Side-chain swaps in a nanobody against a bacterial DUF7718 domain-containing protein

The target, a DUF7718 domain-containing protein, has the sequence: MRTVEFRRLLDDENALRVRFGLESGQVVEFVVQLECIFENRWVAVIRYDTAHGFAHCDRLHPYEPTLKTRIETRNYNEALTVALNDLGTHWQDYRNRYERWLNQR

The starting binder, a nanobody (VHH) of 115 residues, has the sequence: EVQLVESGGGLVQTGDSLRLSCAASGSGFELMTIAWFRQAPGKQRELVARVLLGNDASYADFAKVRFTISRDTAKQTVYLQMSSLRPEDTAVYYCAVLDFGKLYWGQGTQVTVSS

Structure prediction before any mutation:
């Protein structure tokens, strides 16, 4: 298995952390995580991963349990592609949503 | 930033083969979704084929039999091999790259298939 891992800055306060493993051109595992700065700390906001043997999206919340949603695709290559495009396109919405939650009592 | 350079278009006859190339610059080539689209005169741009990371490919119905998309990571290039070309394949062919949710387009290369 060949592993690729890196972090891509979206701007000064927001980044995607990406890790994936390949075997014979097939994705066998991955993590794609949106991380955002709140109060001078990097905080995980939303994550796609394969930790439990299937692809899922974890909606992270500062005060409530994580909401896990299964991602249905033909294979992990497609699931990773979905994850990268979703977070690359919509990260501002996800950051803004998390920030609203942080500011609720 | 991703930059795309297309090549390989031209004038060919019905039944000929042609290989289009799309050279992509930028880090993370392996993560890029790279696709070929075409636009015939008076028609909307349509997907021909795409390749995901890990060389997992998919095709429009009209392309499934006659066209093959492939990726060469060492050359950072994606190819569209077209065989058994027909006049209805005449179009401008565009390379497109989806990289972290951002879409980049090439300038296009003309393919003309004569009777």
């Amino acid at each position: 298995m060949r592993t690729v891992e890196f972090r891509r800055l979206l701007d000064d306060e927001n980044a995607l952390r990406v890790r994936f493993g390949l075997e014979s051109g097939q994705v066998v595992e991955f993590v794609v995580q949106l991380e955002c700065i709140f109060e001078n700390r990097w905080v995980a906001v939303i994550r796609y991963d394969t930790a439990h043997g299937f692809a899922h999206c974890d909606r992270l919340h500062p005060y409530e349990p994580t909401l896990k949603t299964r991602i249905e695709t033909r294979n992990y290559n497609e699931a990773l592609t979905v994850a990268l495009n979703d977070l690359g396109t919509h990260w501002q919405d996800y950051r803004n949503r998390y920030e609203r939650w942080l500011n609720q009592r | 930033e991703v930059q795309l350079v297309e090549s390989g278009g031209g004038l060919v006859q019905t039944g000929d083969s042609l290989r289009l190339s799309c050279a992509a610059s930028g880090s993370g080539f392996e993560l890029m979704t790279i696709a070929w689209f075409r636009q015939a005169p008076g028609k909307q741009r349509e997907l021909v084929a795409r390749v995901l990371l890990g060389n997992d490919a998919s095709y429009a119905d009209f392309a499934k039999v006659r066209f093959t998309i492939s990726r060469d990571t060492a050359k950072q290039t994606v190819y569209l091999q077209m065989s058994s070309l027909r006049p209805e394949d005449t179009a401008v062919y565009y390379c497109a790259v989806l990289d972290f949710g951002k879409l980049y387009w090439g300038q296009g290369t003309q393919v003309t298939v004569s009777s």

The site spans target strands carrying Phe6, Arg8, Leu16, Val18 and Phe20, and a helical stretch from Asn77 to Thr89. The binder's CDR1 meets Phe6, Phe20 and Leu84, its CDR2 lies around Asn77, and its CDR3 reaches Arg8 and Asn85. Residues are numbered sequentially along each chain, not by an antibody scheme. All structures and binding outcomes here are computed, not measured. Each step alters the working design, meaning the best one so far, and is compared with it.

The first step is E30I+L52S+G54A, for which we'd expect weaker binding than the starting design's. No reliable pose emerges. The swaps remove the CDR1 carboxylate that pairs with target Arg2, shorten the CDR2 leucine resting on target Glu78, and add a methyl group where the binder grazes target Gly25, Gln26 and Asn77. Their effects cannot be separated, and none is kept.

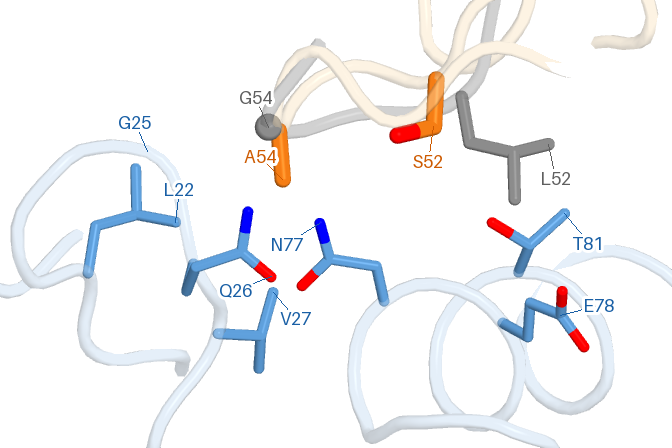
G54A and L52S laid onto the earlier pose near target Gly25, Asn77 and Glu78, with old side chains gray, new ones orange and target residues blue. Dashes in these pictures mark polar contacts in a single prediction; the discussion ignores those that don't recur across predictions.

G101T, in CDR3, is predicted to reduce binding. Binder Gly101 hydrogen-bonds through its backbone to target Asn85 and Thr89, whereas the variant cannot be placed with confidence. A side chain may crowd this close approach to the helix or restrict the loop's shape. Glycine stays.

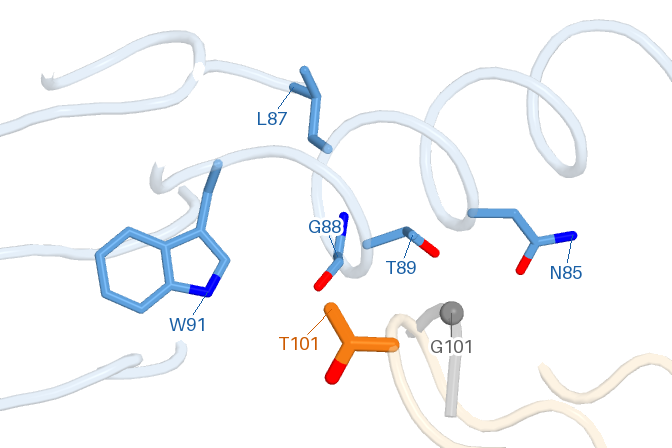
G101T laid onto the earlier pose, near target Asn85, Gly88 and Thr89.

Per the model, L53T in CDR2 probably lowers affinity. Binder Leu53 lies against target Val27, Asn77 and Leu80, with a backbone hydrogen bond to Asn77. The threonine variant has no dependable pose, but a hydroxyl group is plausibly a poor match for this largely nonpolar patch. The swap is dropped.

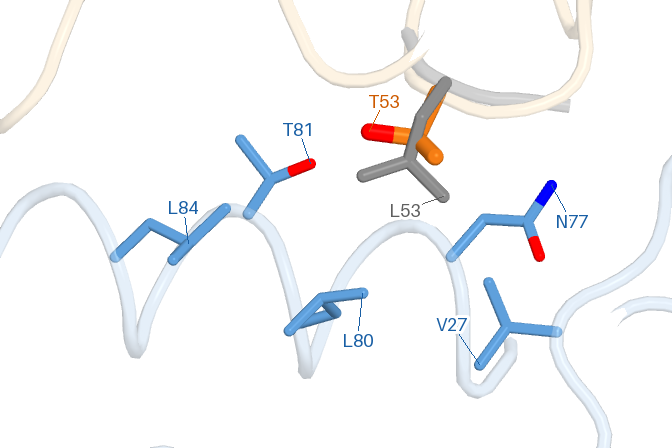
L53T laid onto the earlier pose, near target Val27, Asn77 and Leu80.

The F100L variant is expected to bind much more strongly than the working design. In CDR3, Phe100 touches target Phe6, Arg8, Leu16, Val18 and Leu84, while leucine retains only Arg8, Leu16 and Leu84. The lost contacts do not explain a gain. One inference is that a smaller, more flexible hydrophobic side chain fits between strands and helix with less strain. Leu100 enters the working design.

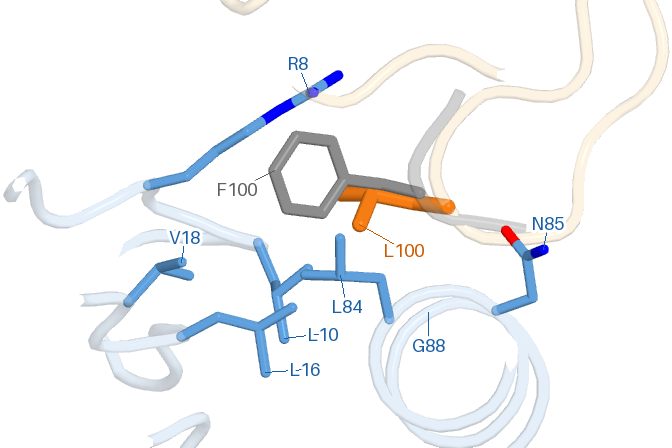
F100L among target Arg8, Leu16, Val18 and Leu84.

For G28Y, we'd expect stronger binding than the working design's. Binder Gly28 in CDR1 has no stable contact with the target, but tyrosine reaches target Phe6 and Arg8, and binder Leu100 now also touches target Gly88. An aromatic ring can lie against both another ring and an arginine's flat guanidinium group, which may account for the gain. Tyr28 is carried forward.

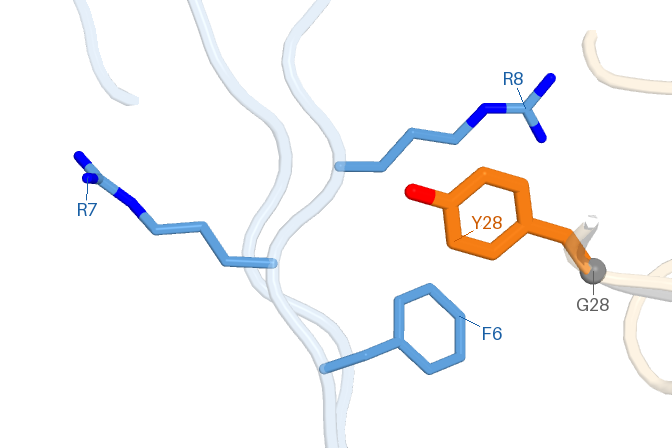
G28Y beside target Phe6, Arg7 and Arg8.

The predicted effect of L53V is to strengthen binding. By this stage binder Leu53 sits against target Phe20 and Leu80, and valine keeps both contacts and the backbone hydrogen bond to target Asn77. Binder Glu30 also gains contact with target Val4. Valine has nearly the shape of threonine, so their opposite outcomes suggest that this position favors a compact side chain only if it is nonpolar. Val53 is adopted.

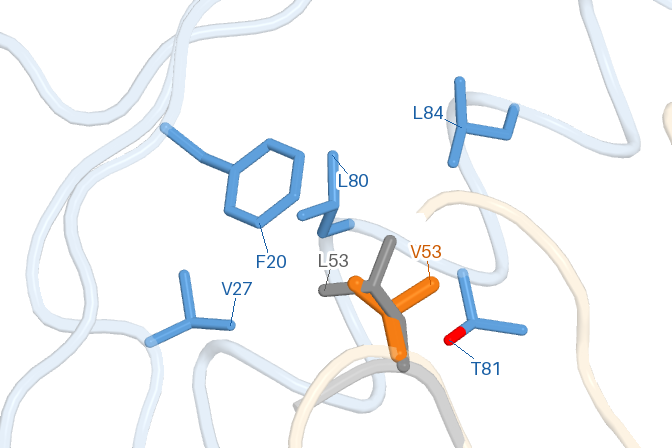
L53V near target Phe20, Val27 and Leu80.

According to the model, G101K probably lowers affinity sharply. The lysine leans on target Thr89, but the backbone hydrogen bond to target Asn85 disappears, as does binder Leu98's contact with Asn85. As with threonine, a side chain here seems to keep CDR3 from settling against the helix. The working design retains Gly101.

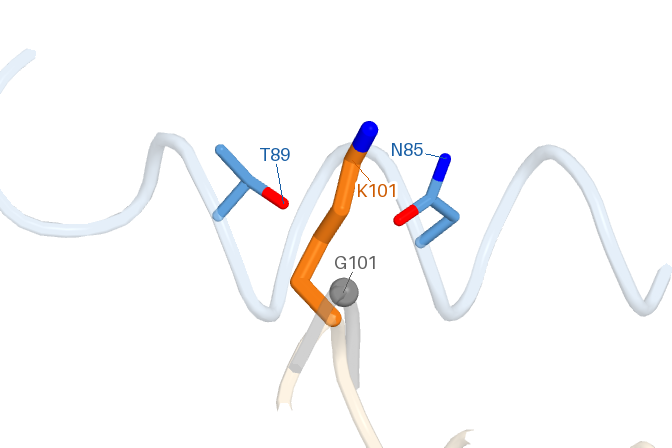
G101K beside target Asn85 and Thr89.

The D99L variant is expected to show much weaker binding. Binder Asp99 in CDR3 forms a salt bridge with target Arg8, and with leucine the model finds no convincing placement. Leucine can neither balance the arginine's charge nor accept its hydrogen bonds, a likely reason for the loss. Asp99 stays.

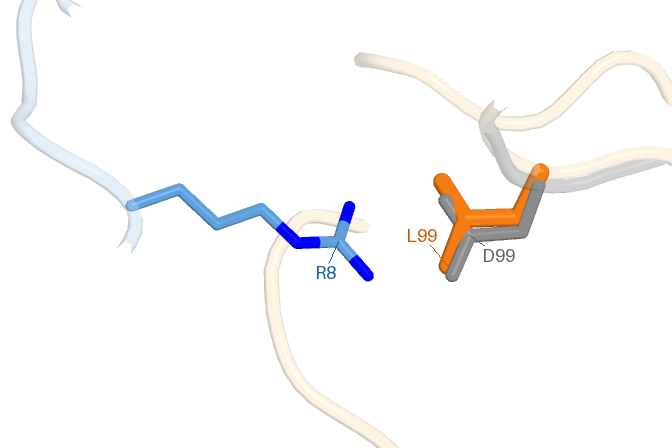
D99L laid onto the earlier pose, beside target Arg8.

For Y28L, we'd expect binding far weaker than the working design's. Binder Tyr28 covers target Phe6 and Arg8, while the leucine variant has no trustworthy pose. Hydrophobic bulk alone appears insufficient here, perhaps because an aliphatic side chain offers the arginine neither a flat face nor a polar group. The swap is discarded.

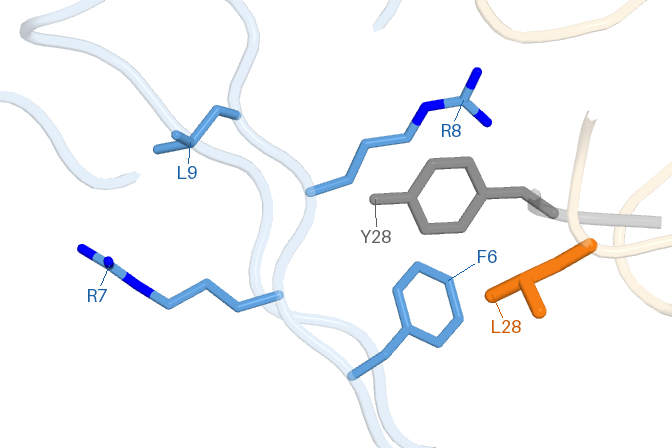
Y28L near target Phe6 and Arg8.

Y28I+E30N+D56N is predicted to reduce binding greatly. The pose is again uncertain. The swaps remove the ring at binder position 28 and neutralize two acidic residues: Glu30, paired with target Arg2, and Asp56 in CDR2, which now pairs with target Arg74 and hydrogen-bonds to target Asn75. Isoleucine may share leucine's drawback at position 28, but no single swap can be blamed. All three are set aside.

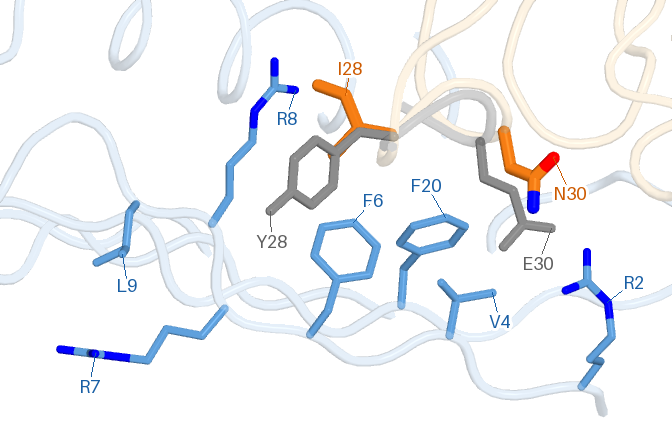
Y28I and E30N laid onto the earlier pose, near target Arg2, Val4, Phe6 and Arg8.

Per the model, L31I+G54N+L100I probably causes a large drop in affinity. Binder Ile31 touches target Phe6, Phe20 and Leu84 just as leucine does, and binder Asn54 adds a hydrogen bond to the backbone of target Gly25. Binder Ile100, however, loses target Leu16 and Gly88. Elsewhere, binder Tyr28, Glu30 and Val53 lose contact with target Arg8, Val4 and Phe20, respectively. The interface seems to loosen broadly despite the new hydrogen bond, though the responsible swap is unclear. The working design is unchanged.

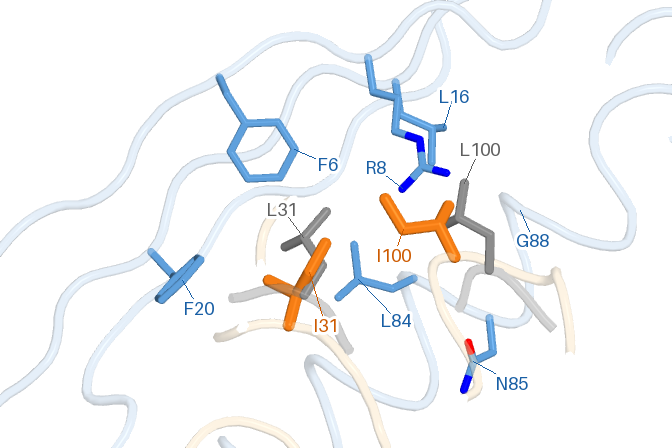
L100I and L31I near target Phe6, Leu16, Phe20 and Leu84.

The Y28Q+L31I+D56N variant is predicted to bind more strongly than the working design. Binder Gln28 still lies on target Phe6 and now hydrogen-bonds to target Arg8, as does binder Ser27. Ile31 preserves leucine's contacts. Binder Asn56 keeps touching target Asn77 but gives up the links to Arg74 and Asn75. The salt bridge from binder Glu30 to target Arg2 and the contact of binder Leu100 with target Gly88 also go. Better hydrogen bonding around Arg8 may outweigh these losses, although no swap is isolated. All three are carried forward.

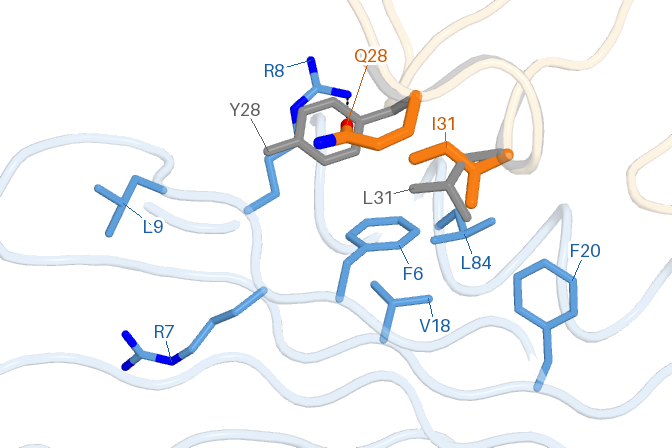
L31I and Y28Q near target Phe6, Arg8, Phe20 and Leu84.

For I31L+N56D+D99H, we'd expect much weaker binding than the working design's. Binder Leu31 makes the same contacts as isoleucine, and binder Asp56 recovers its bonds to target Arg74 and Asn75. Binder His99 holds target Arg8 by a hydrogen bond in place of the salt bridge, and binder Leu100 slips off target Leu16. Since the other two swaps restore earlier residues, the lost charge at position 99 is the likeliest cause. That agrees with D99L but remains an inference. None of the swaps is retained.

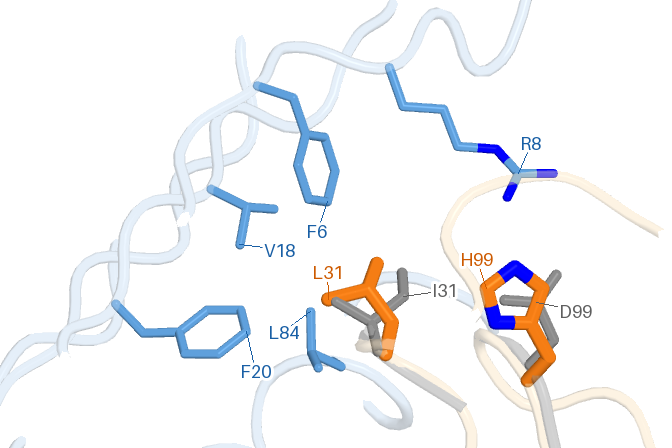
I31L and D99H near target Phe6, Arg8, Phe20 and Leu84.

The modeled effect of V53F is a steep fall in binding. The ring keeps target Phe20 and Leu80 and also reaches Val27, Asn77, Thr81 and Leu84, but the backbone hydrogen bond to Asn77 is lost. Binder Leu52 leaves target Glu78, and binder Asn55 loses its packing and backbone hydrogen bond with target Gly25. The larger side chain probably props CDR2 away from the surface, gaining contacts at its neighbors' expense. Val53 stays.

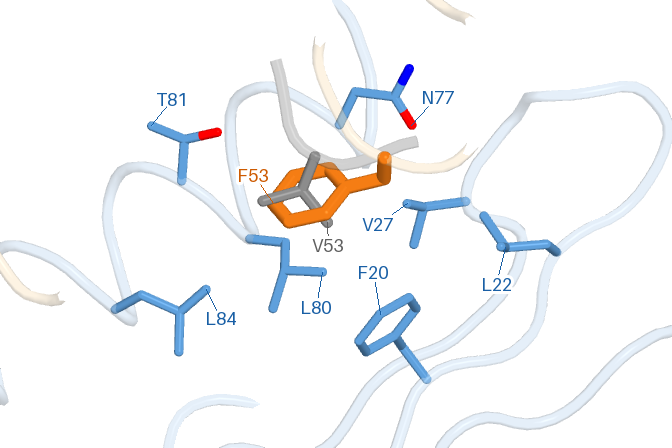
V53F among target Phe20, Val27, Asn77, Leu80, Thr81 and Leu84.

In the model, S27G in CDR1 probably lowers affinity. Binder Ser27 hydrogen-bonds to target Arg8, which glycine only brushes. Losing that bond, perhaps along with some loop rigidity, would explain the decline. The working design keeps serine.

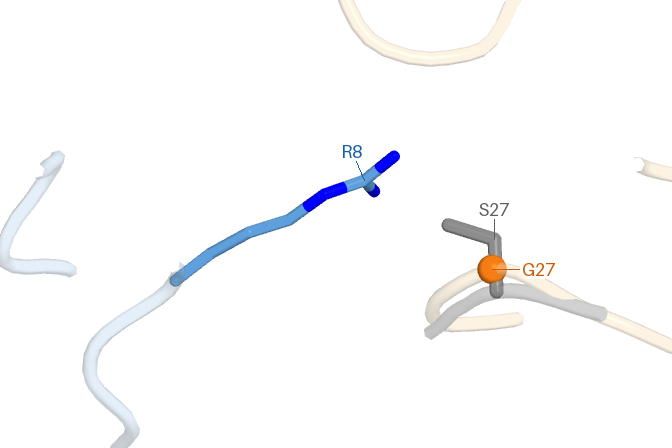
S27G beside target Arg8.

The L100F variant is expected to bind far more weakly than the working design. Binder Leu100 rests on target Arg8, Leu16 and Leu84. With phenylalanine restored, the binder takes a different pose, in which the ring meets target Cys57, Arg59, Leu67, Lys68 and Thr69 and its backbone hydrogen-bonds to Thr69. These contacts lie outside the original site, and the result agrees with the earlier preference for leucine. The reversal is not kept.

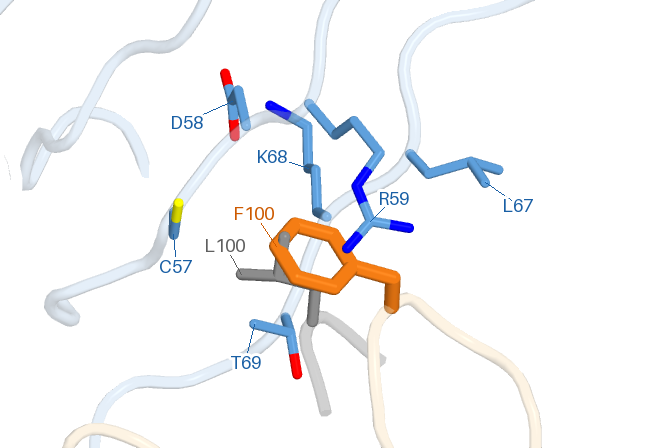
L100F near target Cys57, Arg59, Leu67 and Thr69, with the old binder laid onto the new pose.

For D99F, we'd expect binding well below the working design's. The salt bridge from binder Asp99 to target Arg8 is gone and the binder shifts to another pose, with the phenylalanine against target Thr69. Together with the leucine and histidine variants, this suggests that the negative charge helps hold CDR3 at its site. Asp99 is retained.

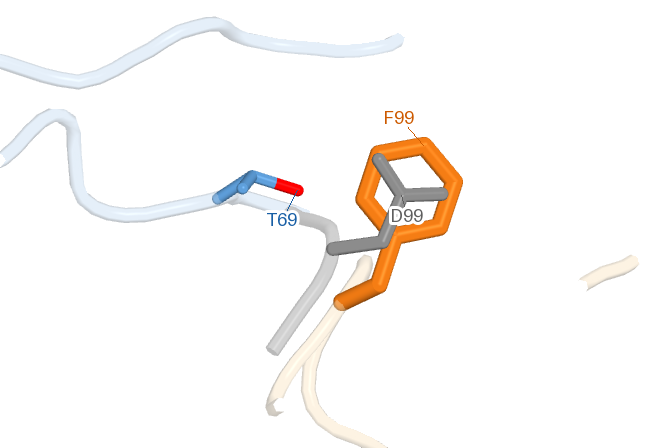
D99F beside target Thr69, with the old binder laid onto the new pose.

The best design overall is the one produced by Y28Q+L31I+D56N. It differs from the start by G28Q+L31I+L53V+D56N+F100L, has a confidently modeled interface, and is predicted to bind far more strongly than the starting nanobody.

Its sequence is: EVQLVESGGGLVQTGDSLRLSCAASGSQFEIMTIAWFRQAPGKQRELVARVLVGNNASYADFAKVRFTISRDTAKQTVYLQMSSLRPEDTAVYYCAVLDLGKLYWGQGTQVTVSS

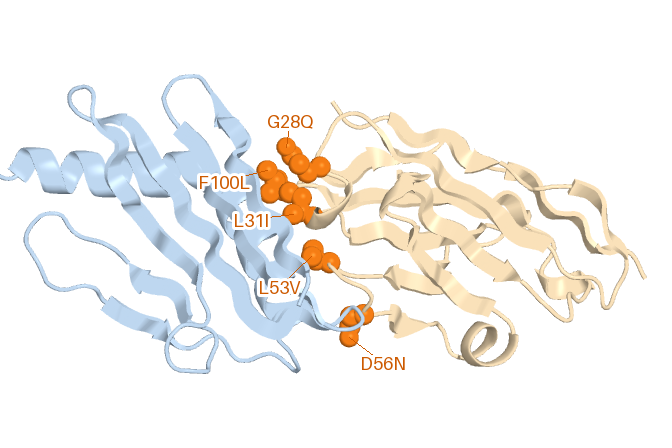
The final complex, with the target pale blue, the binder pale orange and side chains that differ from the start shown as orange spheres.

The predictions favor a binder that surrounds target Arg8 with polar partners: a negative charge from Asp99 and hydrogen bonds from Ser27 and Gln28. Position 28 also covers target Phe6 and accommodates tyrosine or glutamine, whereas the variants with leucine or isoleucine there fare poorly. The salt bridges to target Arg2 and Arg74 appear dispensable, since the best design has neither.

On the nonpolar surface, the predictions favor modest aliphatic side chains: Leu100 against target Leu16 and Leu84, Val53 against target Phe20 and Leu80, and isoleucine or leucine at position 31 against target Phe6, Phe20 and Leu84. They also favor keeping the binder's backbone close to the target, with Gly101 bonded to Asn85, Val53 to Asn77 and Asn55 to Gly25. The changes to avoid, by these predictions, are phenylalanine at binder position 53 or 100, threonine at 53, a side chain at 101 and loss of the charge at 99. At this site, a close fit appears to matter more than additional contacts.